# A helical minibinder against bacterial serine acetyltransferase

A methionine, with its long, flexible, sulfur-containing side chain, sat in a surface loop of bacterial serine acetyltransferase, between a histidine-bearing loop and a lysine-rich strand. This was the site for a 69-residue minibinder. Nothing was tested at the bench: all structures and binding effects here were model predictions.

Target sequence: MEQDNPSLRSLLRADIDRQRALFNAPPIKSKVKLILGMFAPRFAPVLLYRLAYSMNHKGFRILARFFSLLNYTFFGIEIAVVCKIGPGLFFPHTQGTVIGAVSIGANAVIYQGVTLGAKDLDFTYDEHHRPVVGNNVVVGAGAKVLGGLTLGDNVTVAANSVLLMSVPADVIVAGMPAKIVKKRTM

Starting binder: MSEIIRFLERELRSPSRRHSPRYRRAIEEALEIARRNPSVDDVDIYNLAMDLFNGRLTYRDEQLRERAR

Computed backbone of the complex, before any changes:
């Protein structure tokens, strides 16, 4: 069986490199500094998620849940251990965010107080009632993305918006309920 | 034809179990209005579909529906 999944190390490298670029910091060259940097408070939530996902994928469910407990306890973030997230994941802030999506693409930026998950009115527990999120998506603080919807690539969900319908690529949505307010050009 | 309209058409024809009958009906009506009124902005068509799905029609939405008649 052939797998085309990036390694844990390559994902973490992509994550920390993107975070440093976003802060205008040079890439870390030293292996010791790189490892220590992964435990820095700004990056640790990403590390804990990646460890949880990796352990769960390998069948170490108790260890996966332990890493998720640490993430909840120290950073106030809940991320489904089965949620597959592409490289370059960045959390500017974490408190109150719940990520129950099926998958999230590369270069996601997810703020605090975000919910990605099923609607309460849908009483099934399968992936058809959880969001699928594309590449380069920004989910603003306090936004709720609810249901079995798809967010296209390069979408921005504005802060405090409630999104209940699938969104095409290259738009900005805002409001409660969210609507397209702008097309992204270029 | 715009990418937003193509997106709505793909959503309607998708074999996905993610789509409720209400969701499909909202998109169908919005797409019908788009076909009858090709000059209407595609963002307005998407937002009409959203409002139909959520059951919260605006005055603008009602104007679009009337023009389709």
């Amino acid at each position: 069986m052939e797998q085309d999944n990036p390694s844990l190390r390559s994902l973490l490298r992509a994550d920390i490199d993107r975070q440093r670029a976003l802060f205008n910091a040079p890439p870390i060259k030293s292996k010791v500094k790189l490892i220590l940097g992964m435990f820095a408070p700004r990056f640790a939530p990403v590390l804990l998620y990646r460890l949880a996902y990796s352990m769960n994928h390998k069948g170490f469910r108790i260890l996966a849940r332990f890493f998720s407990l640490l993430n909840y306890t120290f950073f106030g973030i809940e991320i489904a251990v089965v949620c597959k997230i592409g490289p370059g994941l960045f959390f500017p802030h974490t408190q109150g965010t719940v990520i129950g999506a099926v998958s999230i693409g590369a270069n996601a930026v997810i703020y605090q107080g975000v919910t990605l998950g099923a609607k309460d009115l849908d009483f099934t527990y399968d992936e058809h009632h959880r969001p699928v999120v594309g590449n380069n998506v920004v989910v603003g603080a306090g936004a709720k993305v609810l249901g079995g919807l798809t967010l296209g690539d390069n979408v921005t969900v504005a802060a405090n918006s409630v999104l209940l319908m699938s969104v095409p690529a290259d738009v900005i949505v805002a409001g409660m309920p969210a609507k397209i307010v702008k097309k992204r050009t270029m | 034809m715009s990418e937003i309209i193509r997106f709505l058409e793909r959503e309607l024809r998708s074999p996905s179990r993610r789509h409720s009958p209400r969701y499909r009906r909202a998109i169908e009506e919005a797409l019908e209005i788009a076909r009858r009124n090709p000059s209407v902005d595609d963002v307005d068509i998407y937002n009409l579909a959203m409002d139909l799905f959520n059951g919260r029609l605006t005055y603008r939405d009602e104007q679009l529906r009337e023009r389709a008649r």

Below, residues numbered above 100 belong to the target and the rest to the binder. The target's methionine, Met165, lay against binder helices 2 and 3. Helix 1 met Ser166 to Pro168, the following binder loop reached His128, and helix 3 also ran along the strand from Lys179 to Lys183. Each mutant was built on and compared with the baseline, the best design up to that point.

## Helix 1 and the Ser166–Pro168 loop

The first mutant combined p.Phe7His, p.Arg17Glu and p.Asn47Ser. Phe7 had rested on the target's Ser166, Val167 and Pro168, Arg17 had packed against and hydrogen-bonded to His128, and Asn47 had touched Lys179 while bonding to the Ile180 backbone. Computed binding went down sharply, and no reliable complex emerged. With separate regions disturbed together, no single change could be blamed.

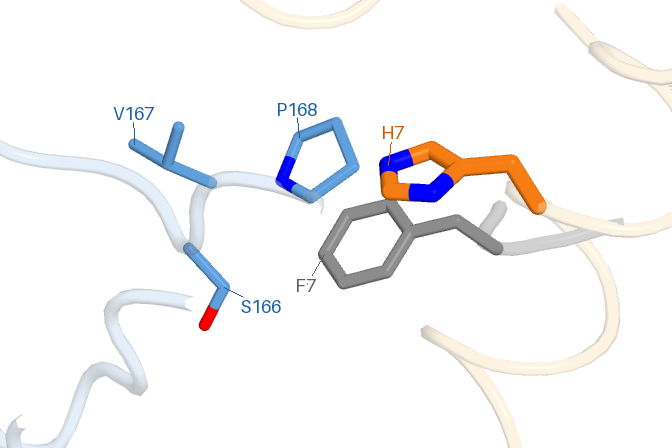
Binder p.Phe7His overlaid on the baseline pose near Ser166, Val167 and Pro168, with the old side chain gray, the new one orange and target residues blue. Dashes in these pictures mark polar contacts in a single prediction; the text counts only contacts that most of the models share.

Next, p.Phe7Trp alone enlarged the ring lying on Ser166 to Pro168. It was predicted to be neutral. Trp7 covered the same residues, while hydrogen bonds shuffled around the binder's Arg17 and Arg18. This patch apparently accepted either aromatic ring without rewarding extra size.

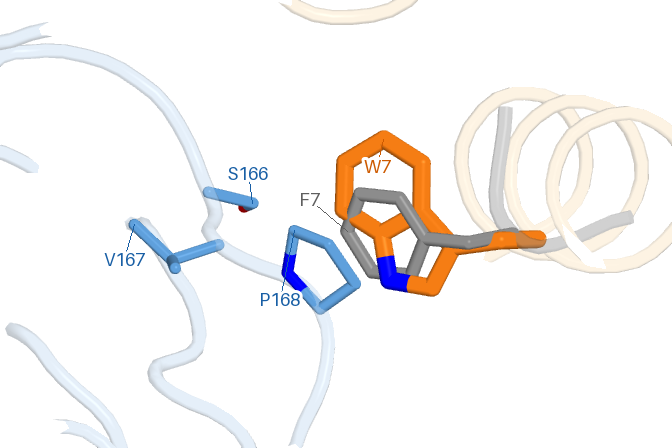
Binder p.Phe7Trp beside the target's Ser166, Val167 and Pro168.

Another mutant joined p.Glu11Val, p.Tyr46Phe and p.Arg56Glu. Glu11 had hydrogen-bonded to Ser166, and Arg56 had grazed Met176 and Pro177. Tyr46 had packed on Met165, Pro168 and Ile180 and bonded to the Ser166 backbone. The combination was predicted to weaken binding. Val11 made no lasting contact, Glu56 only brushed Pro177, and Phe46 lay on Val167, Pro168 and Ile180. The bonds to Ser166 were gone and Arg18 lost some backbone bonds, but which loss mattered, if any, was unresolved.

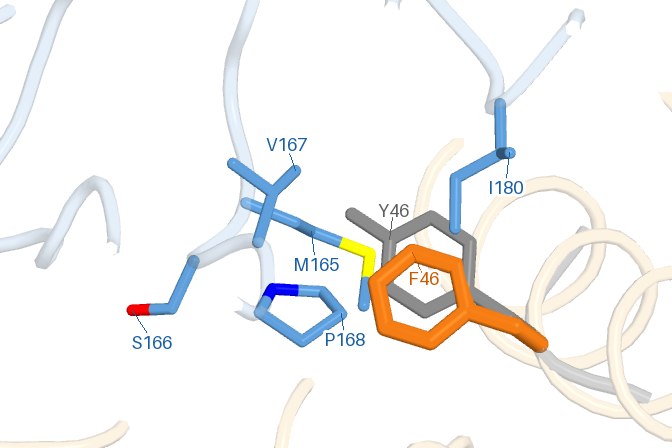
Binder p.Tyr46Phe among the target's Met165, Ser166, Val167, Pro168 and Ile180.

## Helix 3 and its surroundings

The single change p.Val43Gln replaced a compact side chain that had nestled against Ile180 and Lys183 on the target strand. It was expected to reduce affinity greatly. Gln43 still touched Ile180 and even hydrogen-bonded to its backbone, but no longer packed on Lys183. A lysine's stem is hydrocarbon, so this spot probably favored a nonpolar partner, and the new bond seemed poor compensation.

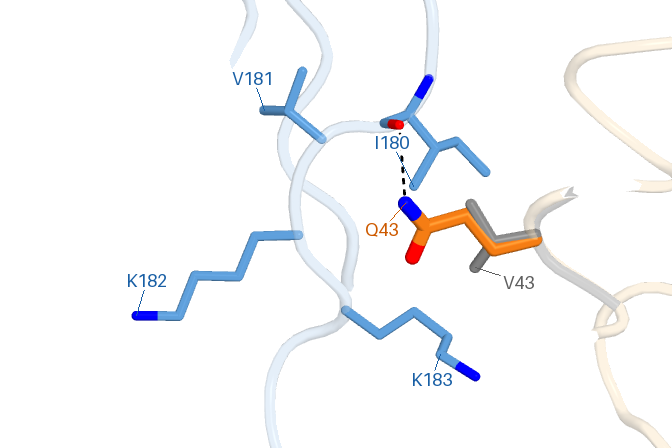
Binder p.Val43Gln against the target strand from Ile180 to Lys183.

Just beyond helix 3, p.Arg56Ala shortened a residue that had only skimmed Met176 and Pro177. Computed binding stayed about level. Ala56 made no persistent contact, and the binder's Phe53 picked up packing on Leu164. The arginine had presumably contributed little.

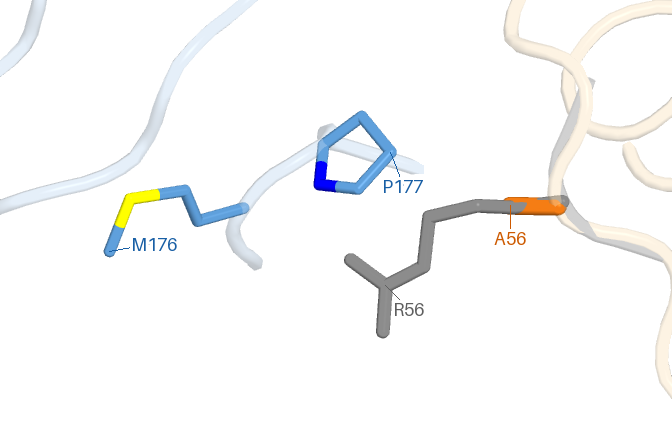
Binder p.Arg56Ala near the target's Met176 and Pro177.

On neighboring helix 1, p.Ile4Glu accompanied p.Phe7Gln. Ile4 had lightly touched Pro168, Ile180 and Lys183, beside Phe7 on its loop patch. The pair was predicted to impair binding severely, and the binder could not be placed with confidence. Making both side chains polar may have stripped hydrophobic cover from around Pro168, though their effects were not separated.

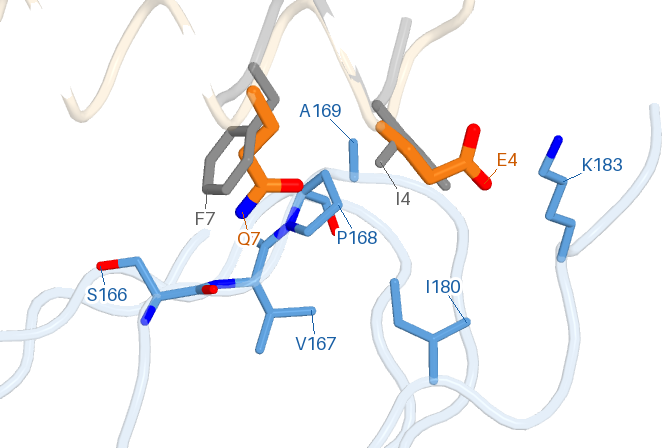
Binder p.Phe7Gln and p.Ile4Glu overlaid on the baseline pose near Ser166 to Ala169, Ile180 and Lys183.

Within helix 3, p.Val43Gln returned with p.Asn47Leu and p.Met50Leu. Val43 had packed on Ile180 and Lys183, Asn47 had met Lys179 and the Ile180 backbone, and Met50 had leaned on Met165. This mutant was predicted to be strongly deleterious and gave no dependable pose. Leucine could not supply asparagine's side-chain hydrogen bond, but Gln43 alone might have accounted for the decline, so little was learned about either leucine.

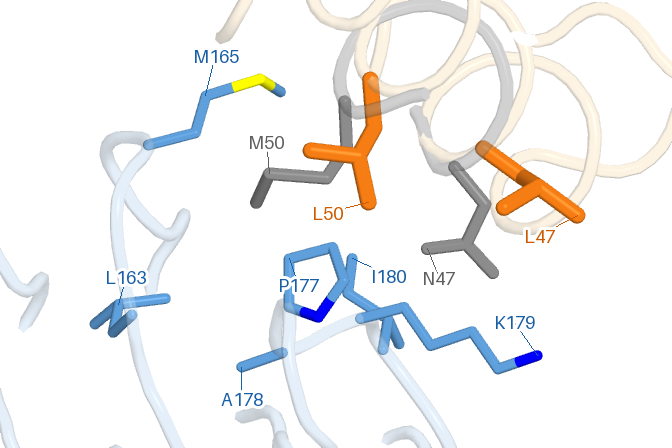
Binder p.Met50Leu and p.Asn47Leu with the target's Leu163, Met165 and Pro177 to Ile180.

With p.Tyr46Ala, the binder gave up the ring that had spanned Met165, Pro168 and Ile180 and bonded to the Ser166 backbone. The change was expected to leave affinity essentially unaltered. Ala46 scarcely reached Ile180, but other binder residues stepped in: Ile4 packed on Pro168, Asn47 packed on Ile180, and Tyr23 bonded to the Ser166 backbone. That compensation may explain the tolerance, and it cautioned against blaming the earlier Phe46 mutant's decline on the missing hydroxyl alone.

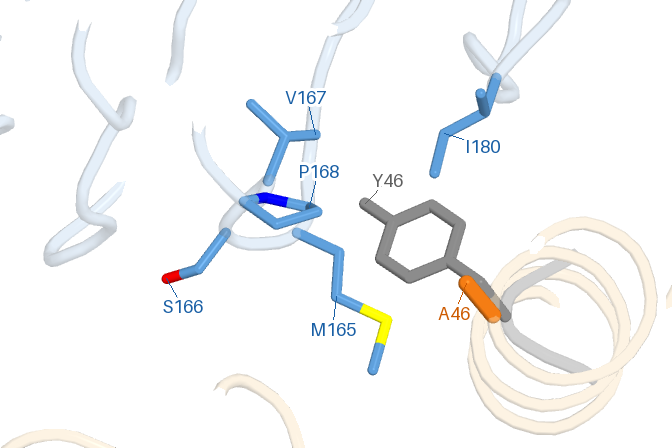
Binder p.Tyr46Ala facing the target's Met165 to Pro168 and Ile180.

The change p.Arg56Val put a branched side chain where arginine had brushed Met176 and Pro177. It too was predicted to be neutral. Val56 had no stable target contact. Elsewhere, Tyr23 bonded to the Ser166 backbone, Phe53 met Leu164, and Arg17 stopped packing on His128. As with alanine, position 56 looked peripheral.

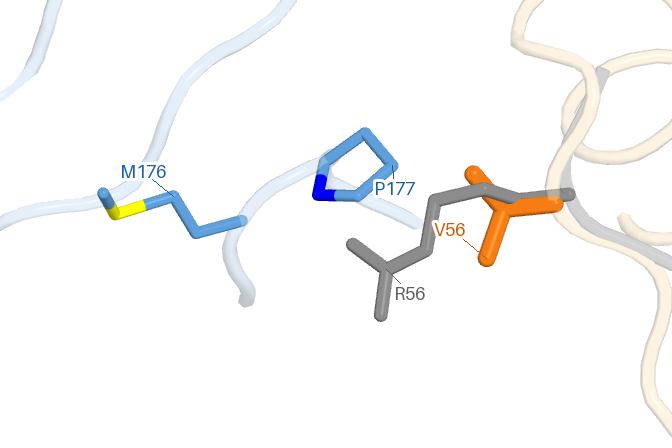
Binder p.Arg56Val near the target's Met176 and Pro177.

## The loop facing His128

In the binder loop, p.Arg17Pro removed a side chain that had both packed against and hydrogen-bonded to His128. It was predicted to improve binding, and this mutant became the baseline. Pro17 kept the packing without the bond, while Glu11 lost its bond to Ser166 and Arg18 its packing on Gly148. These contacts did not explain the gain. Proline restricts backbone motion, so it may have held the loop in a shape suited to the target.

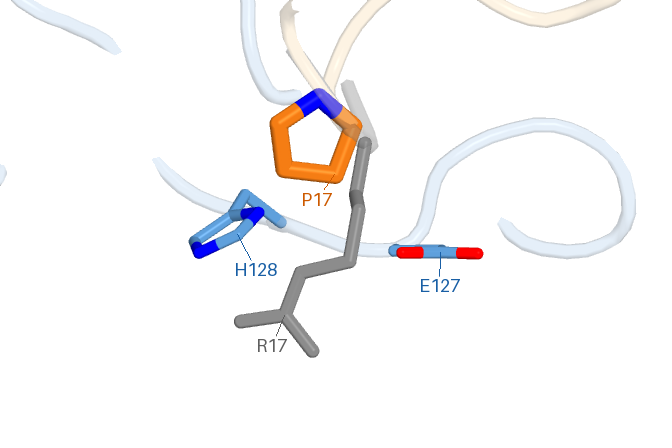
Binder p.Arg17Pro beside the target's Glu127 and His128.

## Met165 and the lysine-rich strand

The following mutant paired p.Glu28Ala, at a helix 2 position without steady target contact, with p.Met50Asn, where methionine had packed on Met165. Computed binding went up, and both changes were carried forward. Ala28 remained clear of the target, whereas Asn50 stayed against Met165 and added a hydrogen bond to the Ala178 backbone. A short amide that satisfied the target's backbone was a plausible cause, although alanine might also have helped by stabilizing its helix.

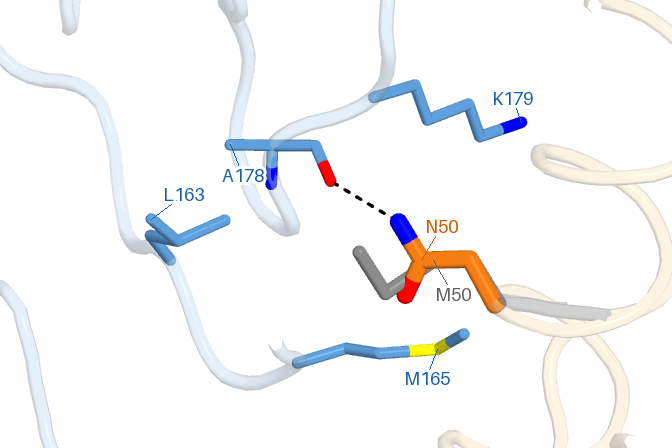
Binder p.Met50Asn among the target's Leu163, Met165, Ala178 and Lys179.

Then came p.Val43Ile, p.Asp44Glu and p.Phe53Tyr. Val43 had sat on Ile180 and Lys183, Asp44 had lacked a regular partner, and in this baseline Phe53 lay on Met165. Together they were expected to enhance affinity, and all three entered the baseline. Ile43 extended its packing to Lys182, Glu44 remained unpartnered, and Tyr53 stayed on Met165. A little more hydrocarbon, still branched near the backbone, may have fitted the strand better, but isoleucine's share was not isolated.

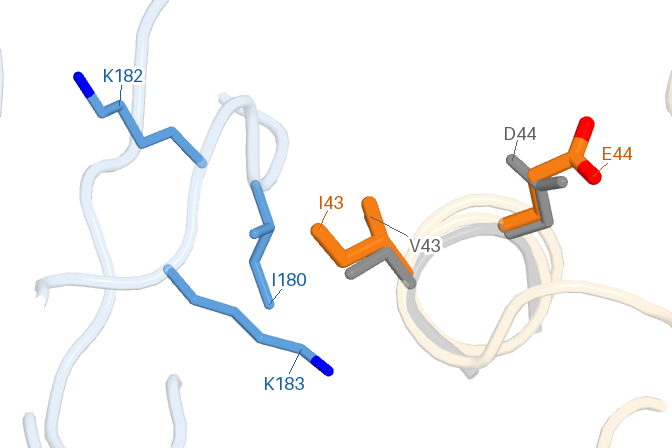
Binder p.Val43Ile and p.Asp44Glu beside the target's Ile180, Lys182 and Lys183.

The changes p.Asp42Thr and p.Ala49Glu replaced an aspartate that had formed a salt bridge with Lys183 and an alanine that had just reached Met165. They were predicted to weaken binding drastically, leaving no credible bound arrangement. Threonine lacked the charge to pair with lysine, and glutamate would have brought charge near the nonpolar methionine. Either could have been costly.

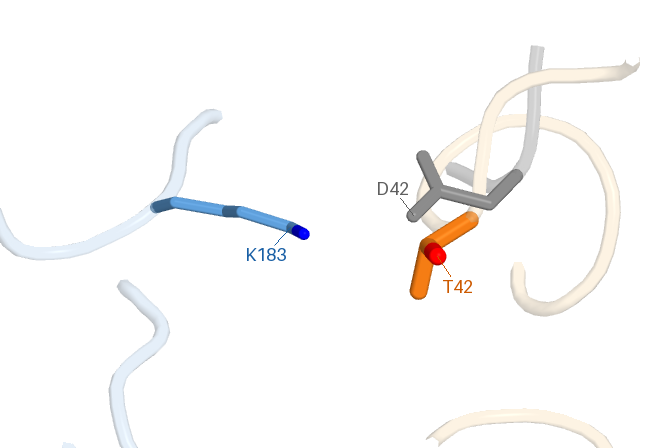
Binder p.Asp42Thr near the target's Lys183.

## Across the binder's loop and helices

One mutant carried p.Arg18Met, p.Ile43Gln and p.Tyr46Glu. Arg18 had packed on His128 and hydrogen-bonded to the backbones of Glu127, Arg130 and Gly148. Ile43 had covered Ile180, Lys182 and Lys183, while Tyr46 had contacted Met165, Ser166, Pro168 and Ile180. Computed binding went down steeply, with no trustworthy pose. Methionine could not reproduce arginine's bonds, and glutamate brought charge to a largely nonpolar patch. However, glutamine at 43 had already fared badly alone, which obscured their contributions.

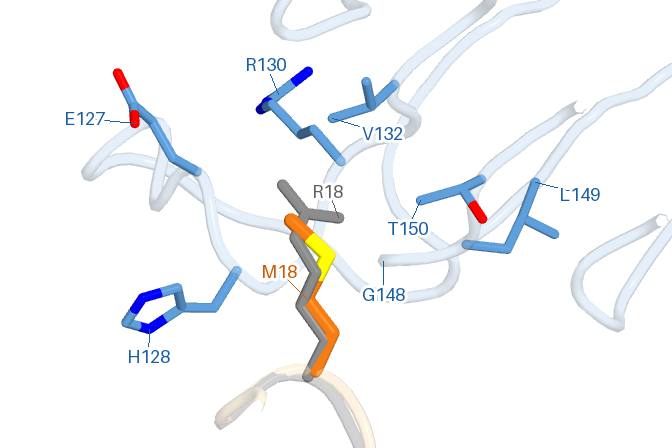
Binder p.Arg18Met overlaid on the baseline pose near Glu127, His128, Arg130 and Gly148.

Another combined p.Phe7Ile, p.Leu8Lys and p.Ala49Val. Phe7 had covered Ser166 to Pro168, and Leu8 and Ala49 had each grazed Met165. The set was predicted to be highly deleterious, and its position on the target was uncertain. Losing the flat ring might have loosened the fit, or the lysine and valine might have disturbed packing between the binder's own helices.

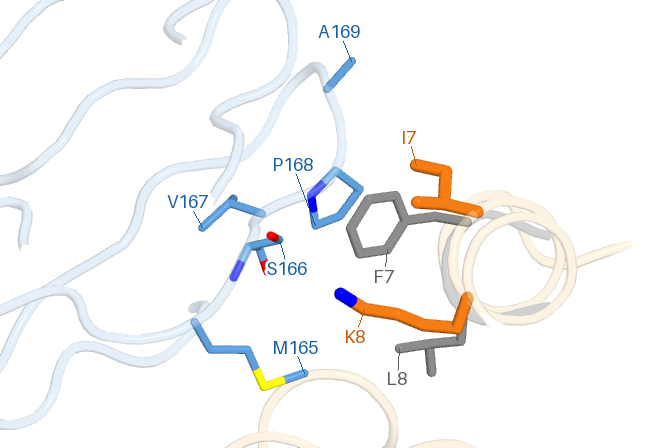
Binder p.Phe7Ile and p.Leu8Lys overlaid on the baseline pose beside Met165 to Ala169.

The changes p.Arg18Glu, p.Ile43Phe and p.Ala49His altered the arginine at the His128 loop, the isoleucine on the strand and the alanine bordering Met165. They were expected to reduce affinity substantially. Glu18 touched His128, His129 and Gly148 and bonded to His129, but arginine's backbone bonds were gone. Phe43 retained only Ile180, and His49 packed on Met165 while Tyr46 lost that contact. Charge reversal, an ill-fitting ring and crowding at Met165 were all possible causes.

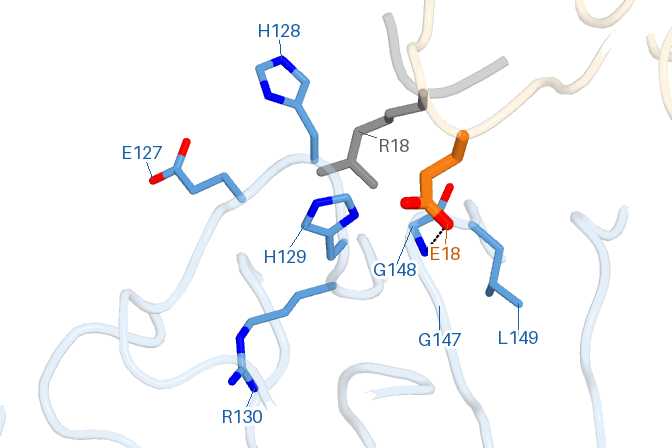
Binder p.Arg18Glu among the target's Glu127 to Arg130 and Gly147 to Leu149.

The change p.Pro15Gly affected a loop residue with no sustained target contact. Computed binding hardly moved, and the baseline was kept. Gly15 also stayed off the target, suggesting that rigidity mattered little at this particular position.

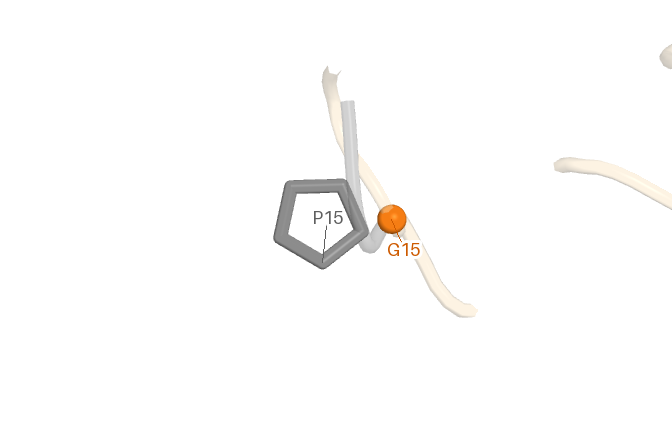
Binder p.Pro15Gly, with no target residue close enough to draw.

## The interface as a whole

The best design carried p.Arg17Pro, p.Glu28Ala, p.Val43Ile, p.Asp44Glu, p.Met50Asn and p.Phe53Tyr. It was predicted to bind far better than the starting binder, through a confidently modelled interface.

Final binder: MSEIIRFLERELRSPSPRHSPRYRRAIAEALEIARRNPSVDDIEIYNLANDLYNGRLTYRDEQLRERAR

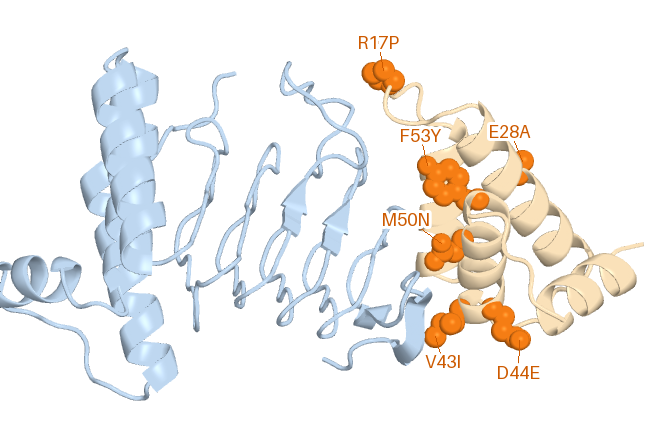
The final complex, with the target pale blue, the binder pale orange and side chains that differ from the start as orange spheres.

Along the target strand, the predictions favored a compact, branched hydrophobe at binder position 43, against Ile180 and the lysines. Asp42 and Asp51 paired with Lys183 and Lys179, and Asn47 and Asn50 bonded to the target backbone, though none of these was tested alone. Met165 was surrounded by Tyr23, Tyr46, Asn50 and Tyr53, with Tyr46 replaceable by alanine in an earlier baseline.

At the target loops, the predictions favored an aromatic ring at position 7 over Ser166 to Pro168, and proline at 17 against His128, next to an Arg18 donating hydrogen bonds to the target backbone. Positions 15 and 56 offered little gain.

The clearest thing to avoid was glutamine at 43. Mutants that removed the ring at 7, replaced Arg18 or Asp42, or enlarged Ala49 also had much weaker predicted binding, but always alongside other changes, so those warnings remained tentative.